# Mutations in a minibinder against Exocyst complex component 3

The target is Exocyst complex component 3.

Target sequence: MQRLQEEAQWLTVVEYVRALMQKRLVCRSAEERRQLAQQMVQDDQQFREILHGLEGEGSVPEVNPLSLLPVLADFIRLKDPGMLTLEVSGLAAKYPDISEEHVSVLLDIRGDVSRDIRGAVLDLLEQSAPPLPAGYRPIFTDILVPHPTMAFCLPTAKCA

Starting binder sequence: MKLYDKYKSNGGKISYEEALKLMKNKPEKEIKLAKKLYKVGEEIEFDSDEEYEEKLKRINEFIEENKGNEILADFKIFQAVGLQEKKKRQ

Computed backbone of the complex, before any changes:
């Protein structure tokens, strides 16, 4: 019974991230990155509020919710893309089933990542990929990503 | 001698050339990534000495928190060295 609320939040967040990964969003400015990140945090808060309401009145919110959306939001809004090499190591430690394809989409969403920074971030992710710990429930394994590299590398101005 | 030990004994500094020498027996893939992180460090933006010091502090905090992971700490030392070289050129 206690896991019903946790499972509903899990599935909601996973489907949110799946949709984010499939939309081919590209931010064109720091303001757009901040706005997207704030929307992700607000949506996470709304999901928590809705699920808490479904447990009924008088329920104590002792659920330890998945923190994925705020973590991804921080990755997207980080002002200096050169500091993403620090953030990617933390992301891989929290979610060791995240892949280069997933991180590549996050970098595409940002829209400000140079080829050199992208290469360093993805190589560092590969070097930072520990085995999955016992008891870890994979999140990203079931999130399929369209192949963003071909669309991003074309000389056209639009990938979104 | 480990790169972290040299970096720390120099007060959080080492030349790029000395850092590469301490990496010479590492796999080529690791040396290539270290060189990429040096270049990323040179691309870090700052508008003031205060911003520079804050970013360098964050990188050094990461190095210290991860000193038990030699290769990850070494990668971040190269990034710190790149940032320091950018500061010297300004």

All structures and outcomes described here are computed predictions, not experimental measurements.

## E30L

The binder with E30L is predicted to fall far short of the starting design, which remains the working design. Binder Glu30, in helix 3, has no stable contact with the target, yet with leucine there the complex cannot be modelled reliably. No lost contact accounts for this.

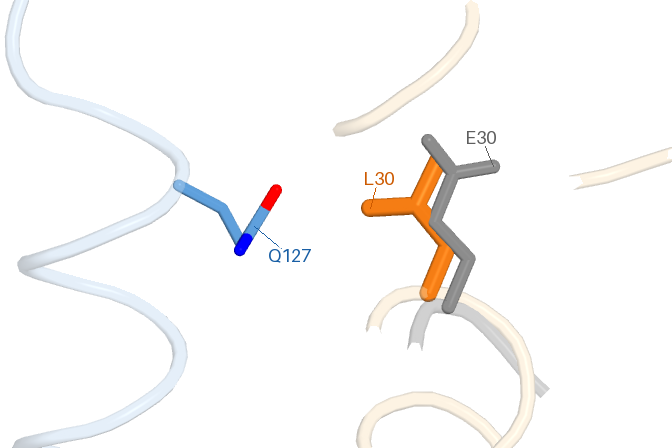
E30L near target Gln127, with the old side chain in gray, the new one in orange and the target in blue. Each close-up shows one of several predicted models, with close polar atoms joined by dashes; the text follows the consensus of the predictions, so the two can differ.

## E30S

E30S appears to hurt predicted binding severely and is dropped. The small, polar serine also leaves the binder's placement uncertain. Leucine and serine both remove a negative charge, which suggests that the charge matters more than size here.

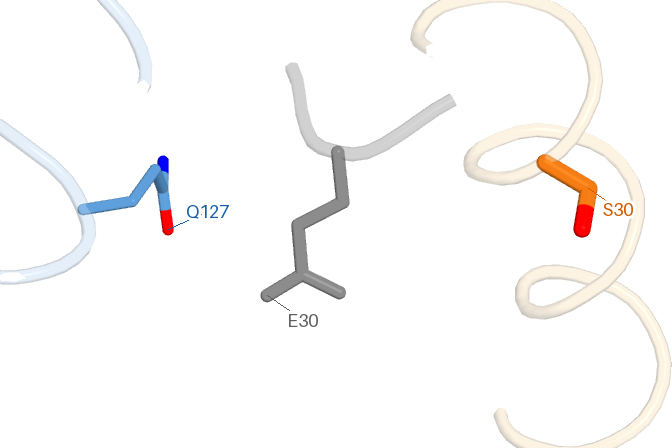
E30S laid onto the earlier design's pose, near target Gln127.

## K39M/E43D

Introduced into the binder, K39M/E43D lowers the predicted affinity and is not kept. In helix 3, Lys39 forms a salt bridge with target Asp116, while Glu43 holds a like charge near that same residue. Neither Met39 nor Asp43 keeps a lasting contact, and binder Ile44 loses target Gly82. The missing salt bridge is a plausible cost, though the mutations are not tested separately.

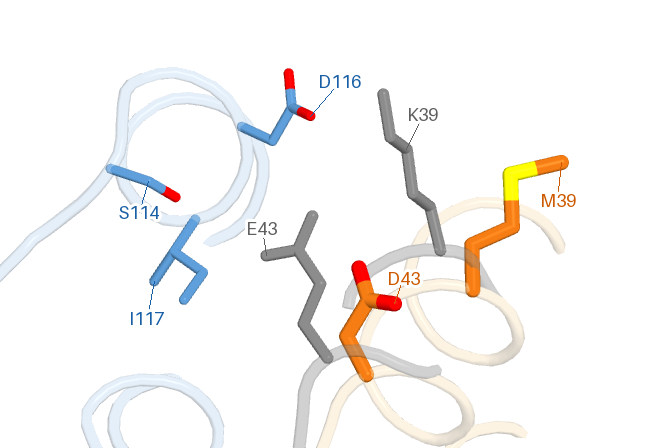
K39M/E43D beside target Ser114, Asp116 and Ile117.

## K29I/F75W

When K29I/F75W enters the working design, modelled binding is greatly weakened, and the pair is discarded. Originally, Lys29 in helix 3 pairs with target Glu126, and Phe75 in helix 5 rests against target Leu124 and Gln127. The variant has no dependable binding position. Isoleucine cannot form the salt bridge and tryptophan may be too bulky, but either could be responsible.

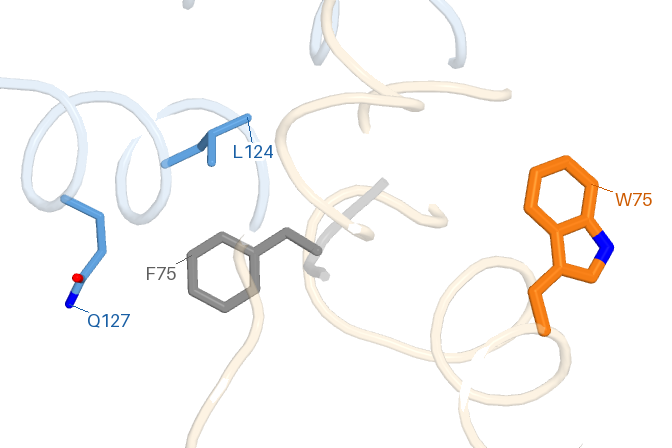
F75W laid onto the earlier design's pose, beside target Leu124 and Gln127.

## E43I/E45N

Predictions place E43I/E45N below the working design, which stays unchanged. Ile43 removes the like charge near target Asp116 and leans on target Ile117. In the following loop, Asn45 preserves the backbone hydrogen bond that Glu45 makes to target Asp80. These contacts look harmless or helpful and do not explain the decline.

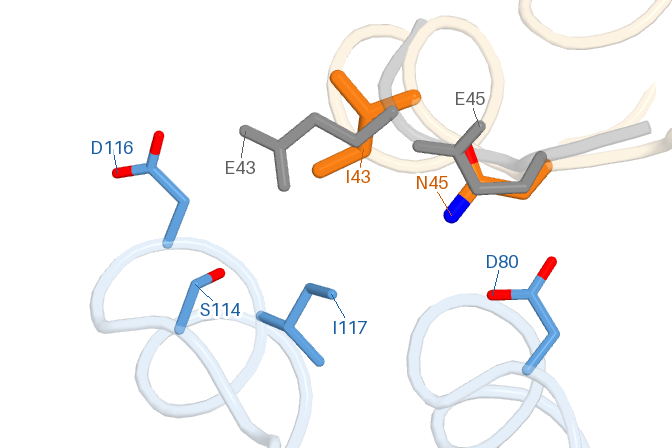
E43I/E45N with target Asp80, Ser114, Asp116 and Ile117.

## L33F

The binder with L33F is predicted to underperform the working design by a wide margin and is set aside. Leu33 in helix 3 lies against target Asp123, whereas phenylalanine yields no trustworthy arrangement of the complex. The rigid ring may fit poorly against this target helix.

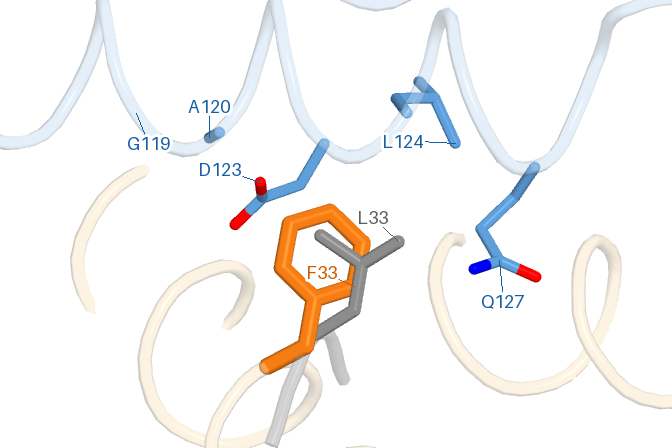
L33F facing target Ala120, Asp123, Leu124 and Gln127.

## Q84S

Q84S seems to help predicted binding and joins the working design. Neither glutamine nor serine at this helix 5 position contacts the target consistently, so any benefit is presumably indirect.

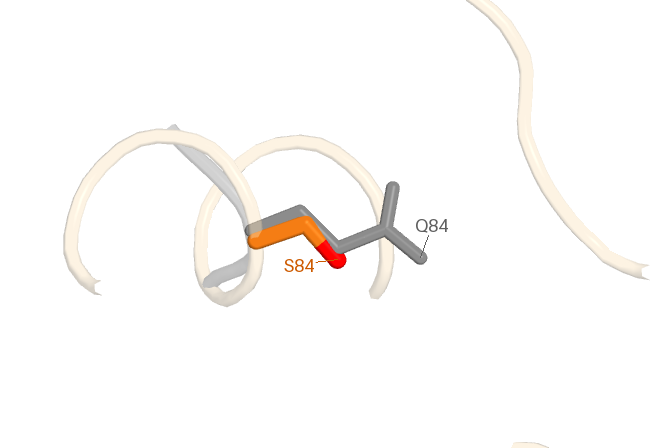
Q84S, with no target residue close enough to be drawn.

## L37M/F75M

With L37M/F75M, the computed affinity is roughly conserved, and the pair is not adopted. Met37 in helix 3 meets target Thr85 and Leu124, just as leucine does. Met75 keeps Leu124 but gives up Gln127, while binder Lys36 gains contact with target Ala120. Flexible hydrophobic side chains appear tolerated on this patch.

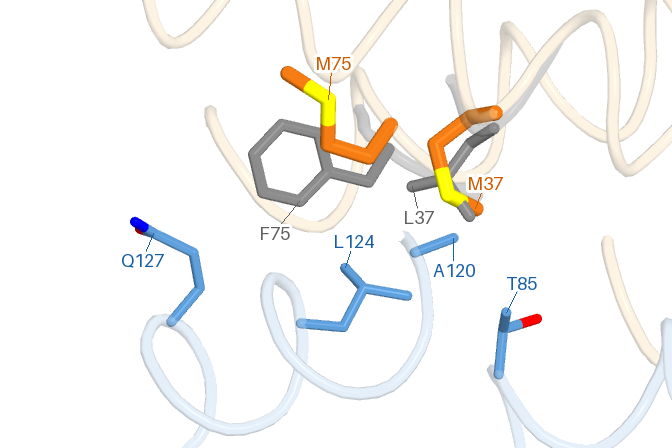
L37M/F75M with target Thr85, Ala120, Leu124 and Gln127.

## K76L

When K76L is introduced, predicted binding improves, and the mutation is carried forward. Lys76 in helix 5 hydrogen-bonds to the side chain and backbone of target Thr85 and lies against Thr85 and Leu86. Leucine only grazes Leu86. The hydrogen bonds may not repay the cost of holding a charge, partly shielded from water, beside a hydrophobic surface.

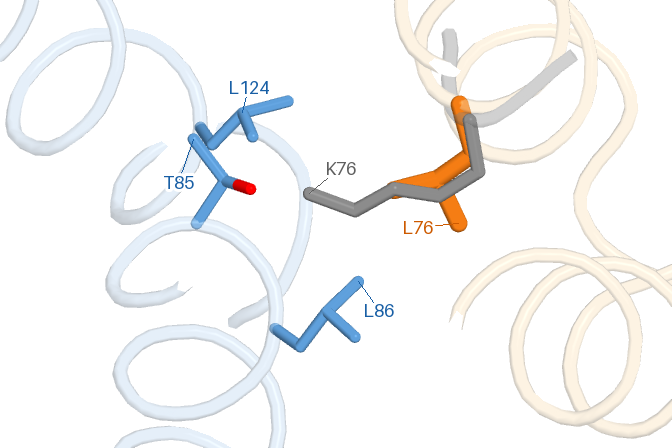
K76L near target Thr85, Leu86 and Leu124.

## E30R

Modelling puts E30R far below the working design, and it is rejected. Arg30, like the glutamate, has no persistent target contact, although binder Glu43 loses a hydrogen bond to target Ser114. Charge reversal may disturb helix 3, where Glu30 could offset the nearby binder lysines.

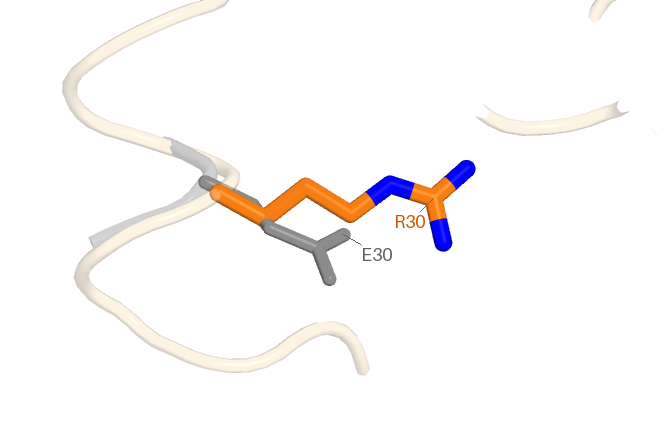
E30R, with no target residue within drawing range.

## F75S

The binder with F75S is predicted to outbind the working design and replaces it. Serine only brushes target Leu124 and gives up the ring's contact with Gln127. Binder Leu33 now reaches Leu124, while binder Ile44 loses target Met83. Removing the ring may let helix 3 settle against the target. That reading fits the earlier tryptophan and methionine variants, although each carried a second mutation.

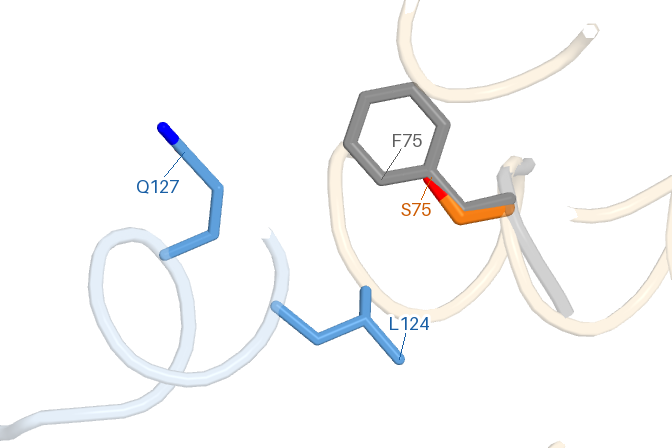
F75S beside target Leu124 and Gln127.

## E30R

Tried now alongside Ser75, E30R again seems to hurt predicted binding badly and is dropped. Arg30 still forms no regular contact, but the binder shifts on the target, and its Lys55 no longer rests against target Asp80. Every replacement tried for Glu30 fares poorly, consistent with an indirect structural or electrostatic role.

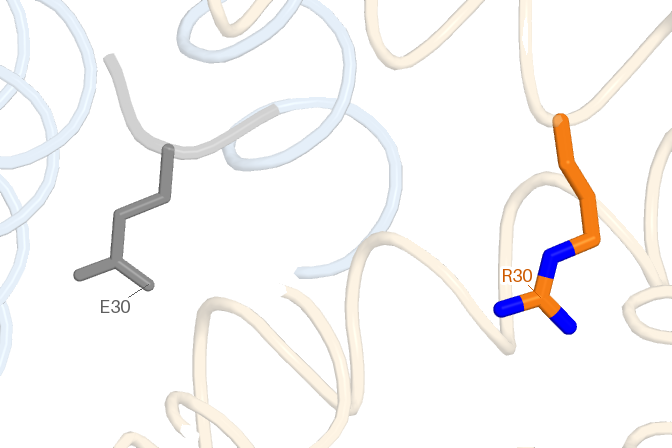
E30R with the old binder laid onto the new pose and no target residue near enough to show.

## E43Q/A73V

Introduced together, E43Q/A73V raises the predicted affinity, and both mutations are retained. Glu43 hydrogen-bonds to target Ser114 but sits near the like-charged Asp116, whereas neutral Gln43 hydrogen-bonds to Asp116 itself. Position 73 in helix 5 has no sustained target contact as alanine or valine. Binder Lys29 and Leu33 gain target Gln127, Lys36 gains Ala120, and Leu37 loses Leu124.

Exchanging repulsion for a hydrogen bond is chemically sensible, but Val73 may also contribute. The E43I/E45N result shows that removing this charge does not guarantee a gain.

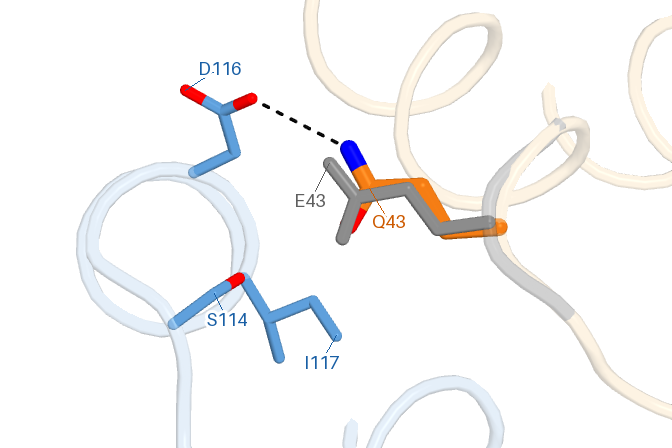
E43Q with target Ser114, Asp116 and Ile117.

## V40L

When V40L is added, modelled binding is essentially unchanged, so valine stays. Both side chains reach from helix 3 to target Gly82 and Ile117. With leucine, binder Gln43 loses its hydrogen bond to target Asp116, and binder Arg58 loses Met83. The site seems to accept the extra carbon without rewarding it.

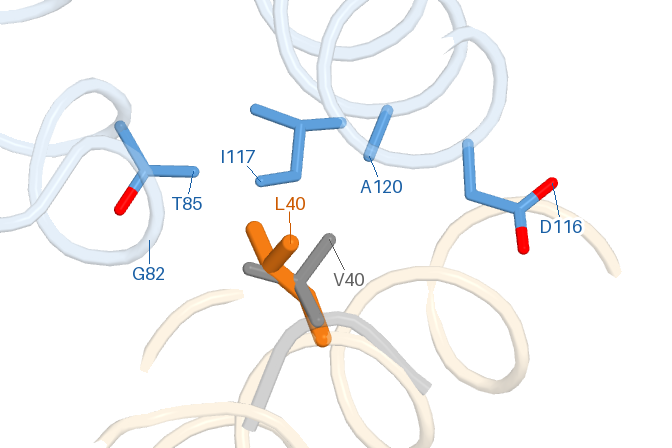
V40L among target Gly82, Thr85, Asp116, Ile117 and Ala120.

## I59L/Q79N

Predictions put I59L/Q79N about level with the working design, and it is not taken up. Position 59 in helix 4 switches from target Met83 to Leu86. In helix 5, the shorter Asn79 keeps the hydrogen bond to target Thr85 but loses glutamine's packing there and its bond to the Gly82 backbone.

Elsewhere, binder Glu45 settles against target Asp80, Leu72 trades Ser89 for Ser128, and the Gln43 and Arg58 contacts with Asp116 and Met83 again disappear. Gains and losses may roughly cancel.

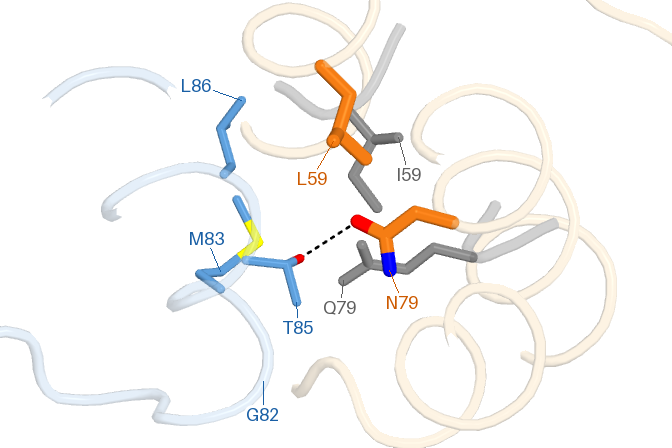
I59L/Q79N with target Gly82, Met83, Thr85 and Leu86.

## L33F/E45S

The binder with L33F/E45S is predicted to trail the working design and is not kept. Phe33 covers target Asp123, Leu124 and Gln127, as leucine does, and Ser45 adds a hydrogen bond to target Asp80 while keeping the backbone one. However, binder Lys29 loses Glu126 and Gln127, and Ile59 moves from Met83 to Leu86. The earlier result for L33F alone makes the ring the likelier cause.

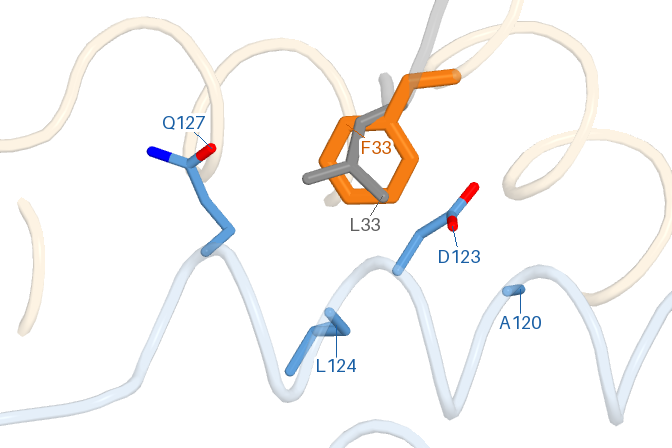
L33F against target Ala120, Asp123, Leu124 and Gln127.

## K29G

K29G seems neutral for predicted binding, and lysine is retained. Glycine gives up the salt bridge to target Glu126 and makes only a glancing contact with Gln127. The bridge therefore appears dispensable, which hints that its loss alone does not explain the K29I/F75W result.

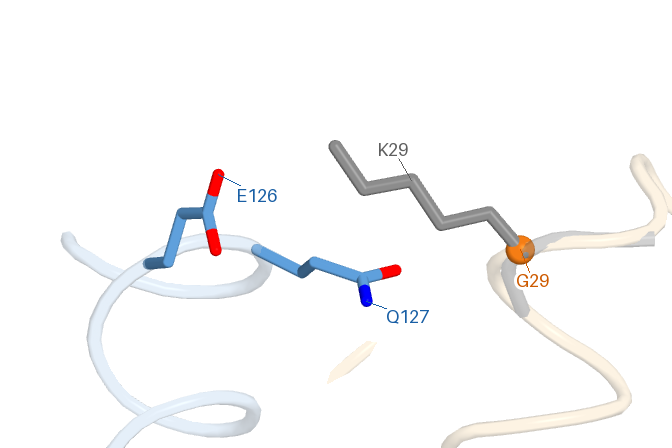
K29G near target Glu126 and Gln127.

## What the predictions favor

The best design overall carries E43Q/A73V/F75S/K76L/Q84S. It is predicted to bind far better than the starting design, with a confidently modelled interface.

Final binder sequence: MKLYDKYKSNGGKISYEEALKLMKNKPEKEIKLAKKLYKVGEQIEFDSDEEYEEKLKRINEFIEENKGNEILVDSLIFQAVGLSEKKKRQ

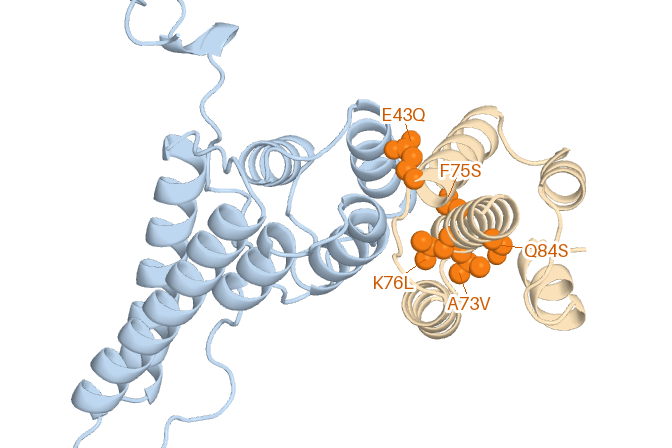
The final complex, with the target in pale blue, the binder in pale orange and side chains that differ from the start as orange spheres.

The predictions favor hydrophobic side chains over the target surface formed by Gly82, Met83, Thr85, Leu86, Ile117 and Leu124. Binder Leu33, Leu37, Val40, Ile44, Ile59, Phe62, Leu72 and Leu76 supply this cover, and modest aliphatic changes at 37, 40 and 59 appear tolerated.

Polar partners complete the modelled interface. Binder Lys36, Lys39 and Lys55 pair with target Asp123, Asp116 and Asp80, respectively. Gln79 hydrogen-bonds to target Thr85 and Gly82, and the backbone at 45 bonds to Asp80. Neutral Gln43 is favored beside Asp116, though only in combination with Val73, while the Lys29 salt bridge seems optional.

The predictions also favor a small residue at binder position 75, leucine over lysine at 76, and serine at 84. They argue against aromatic bulk at 33 and 75, against giving up Lys39 as in K39M/E43D, and against replacing Glu30, even though it has no stable contact with the target.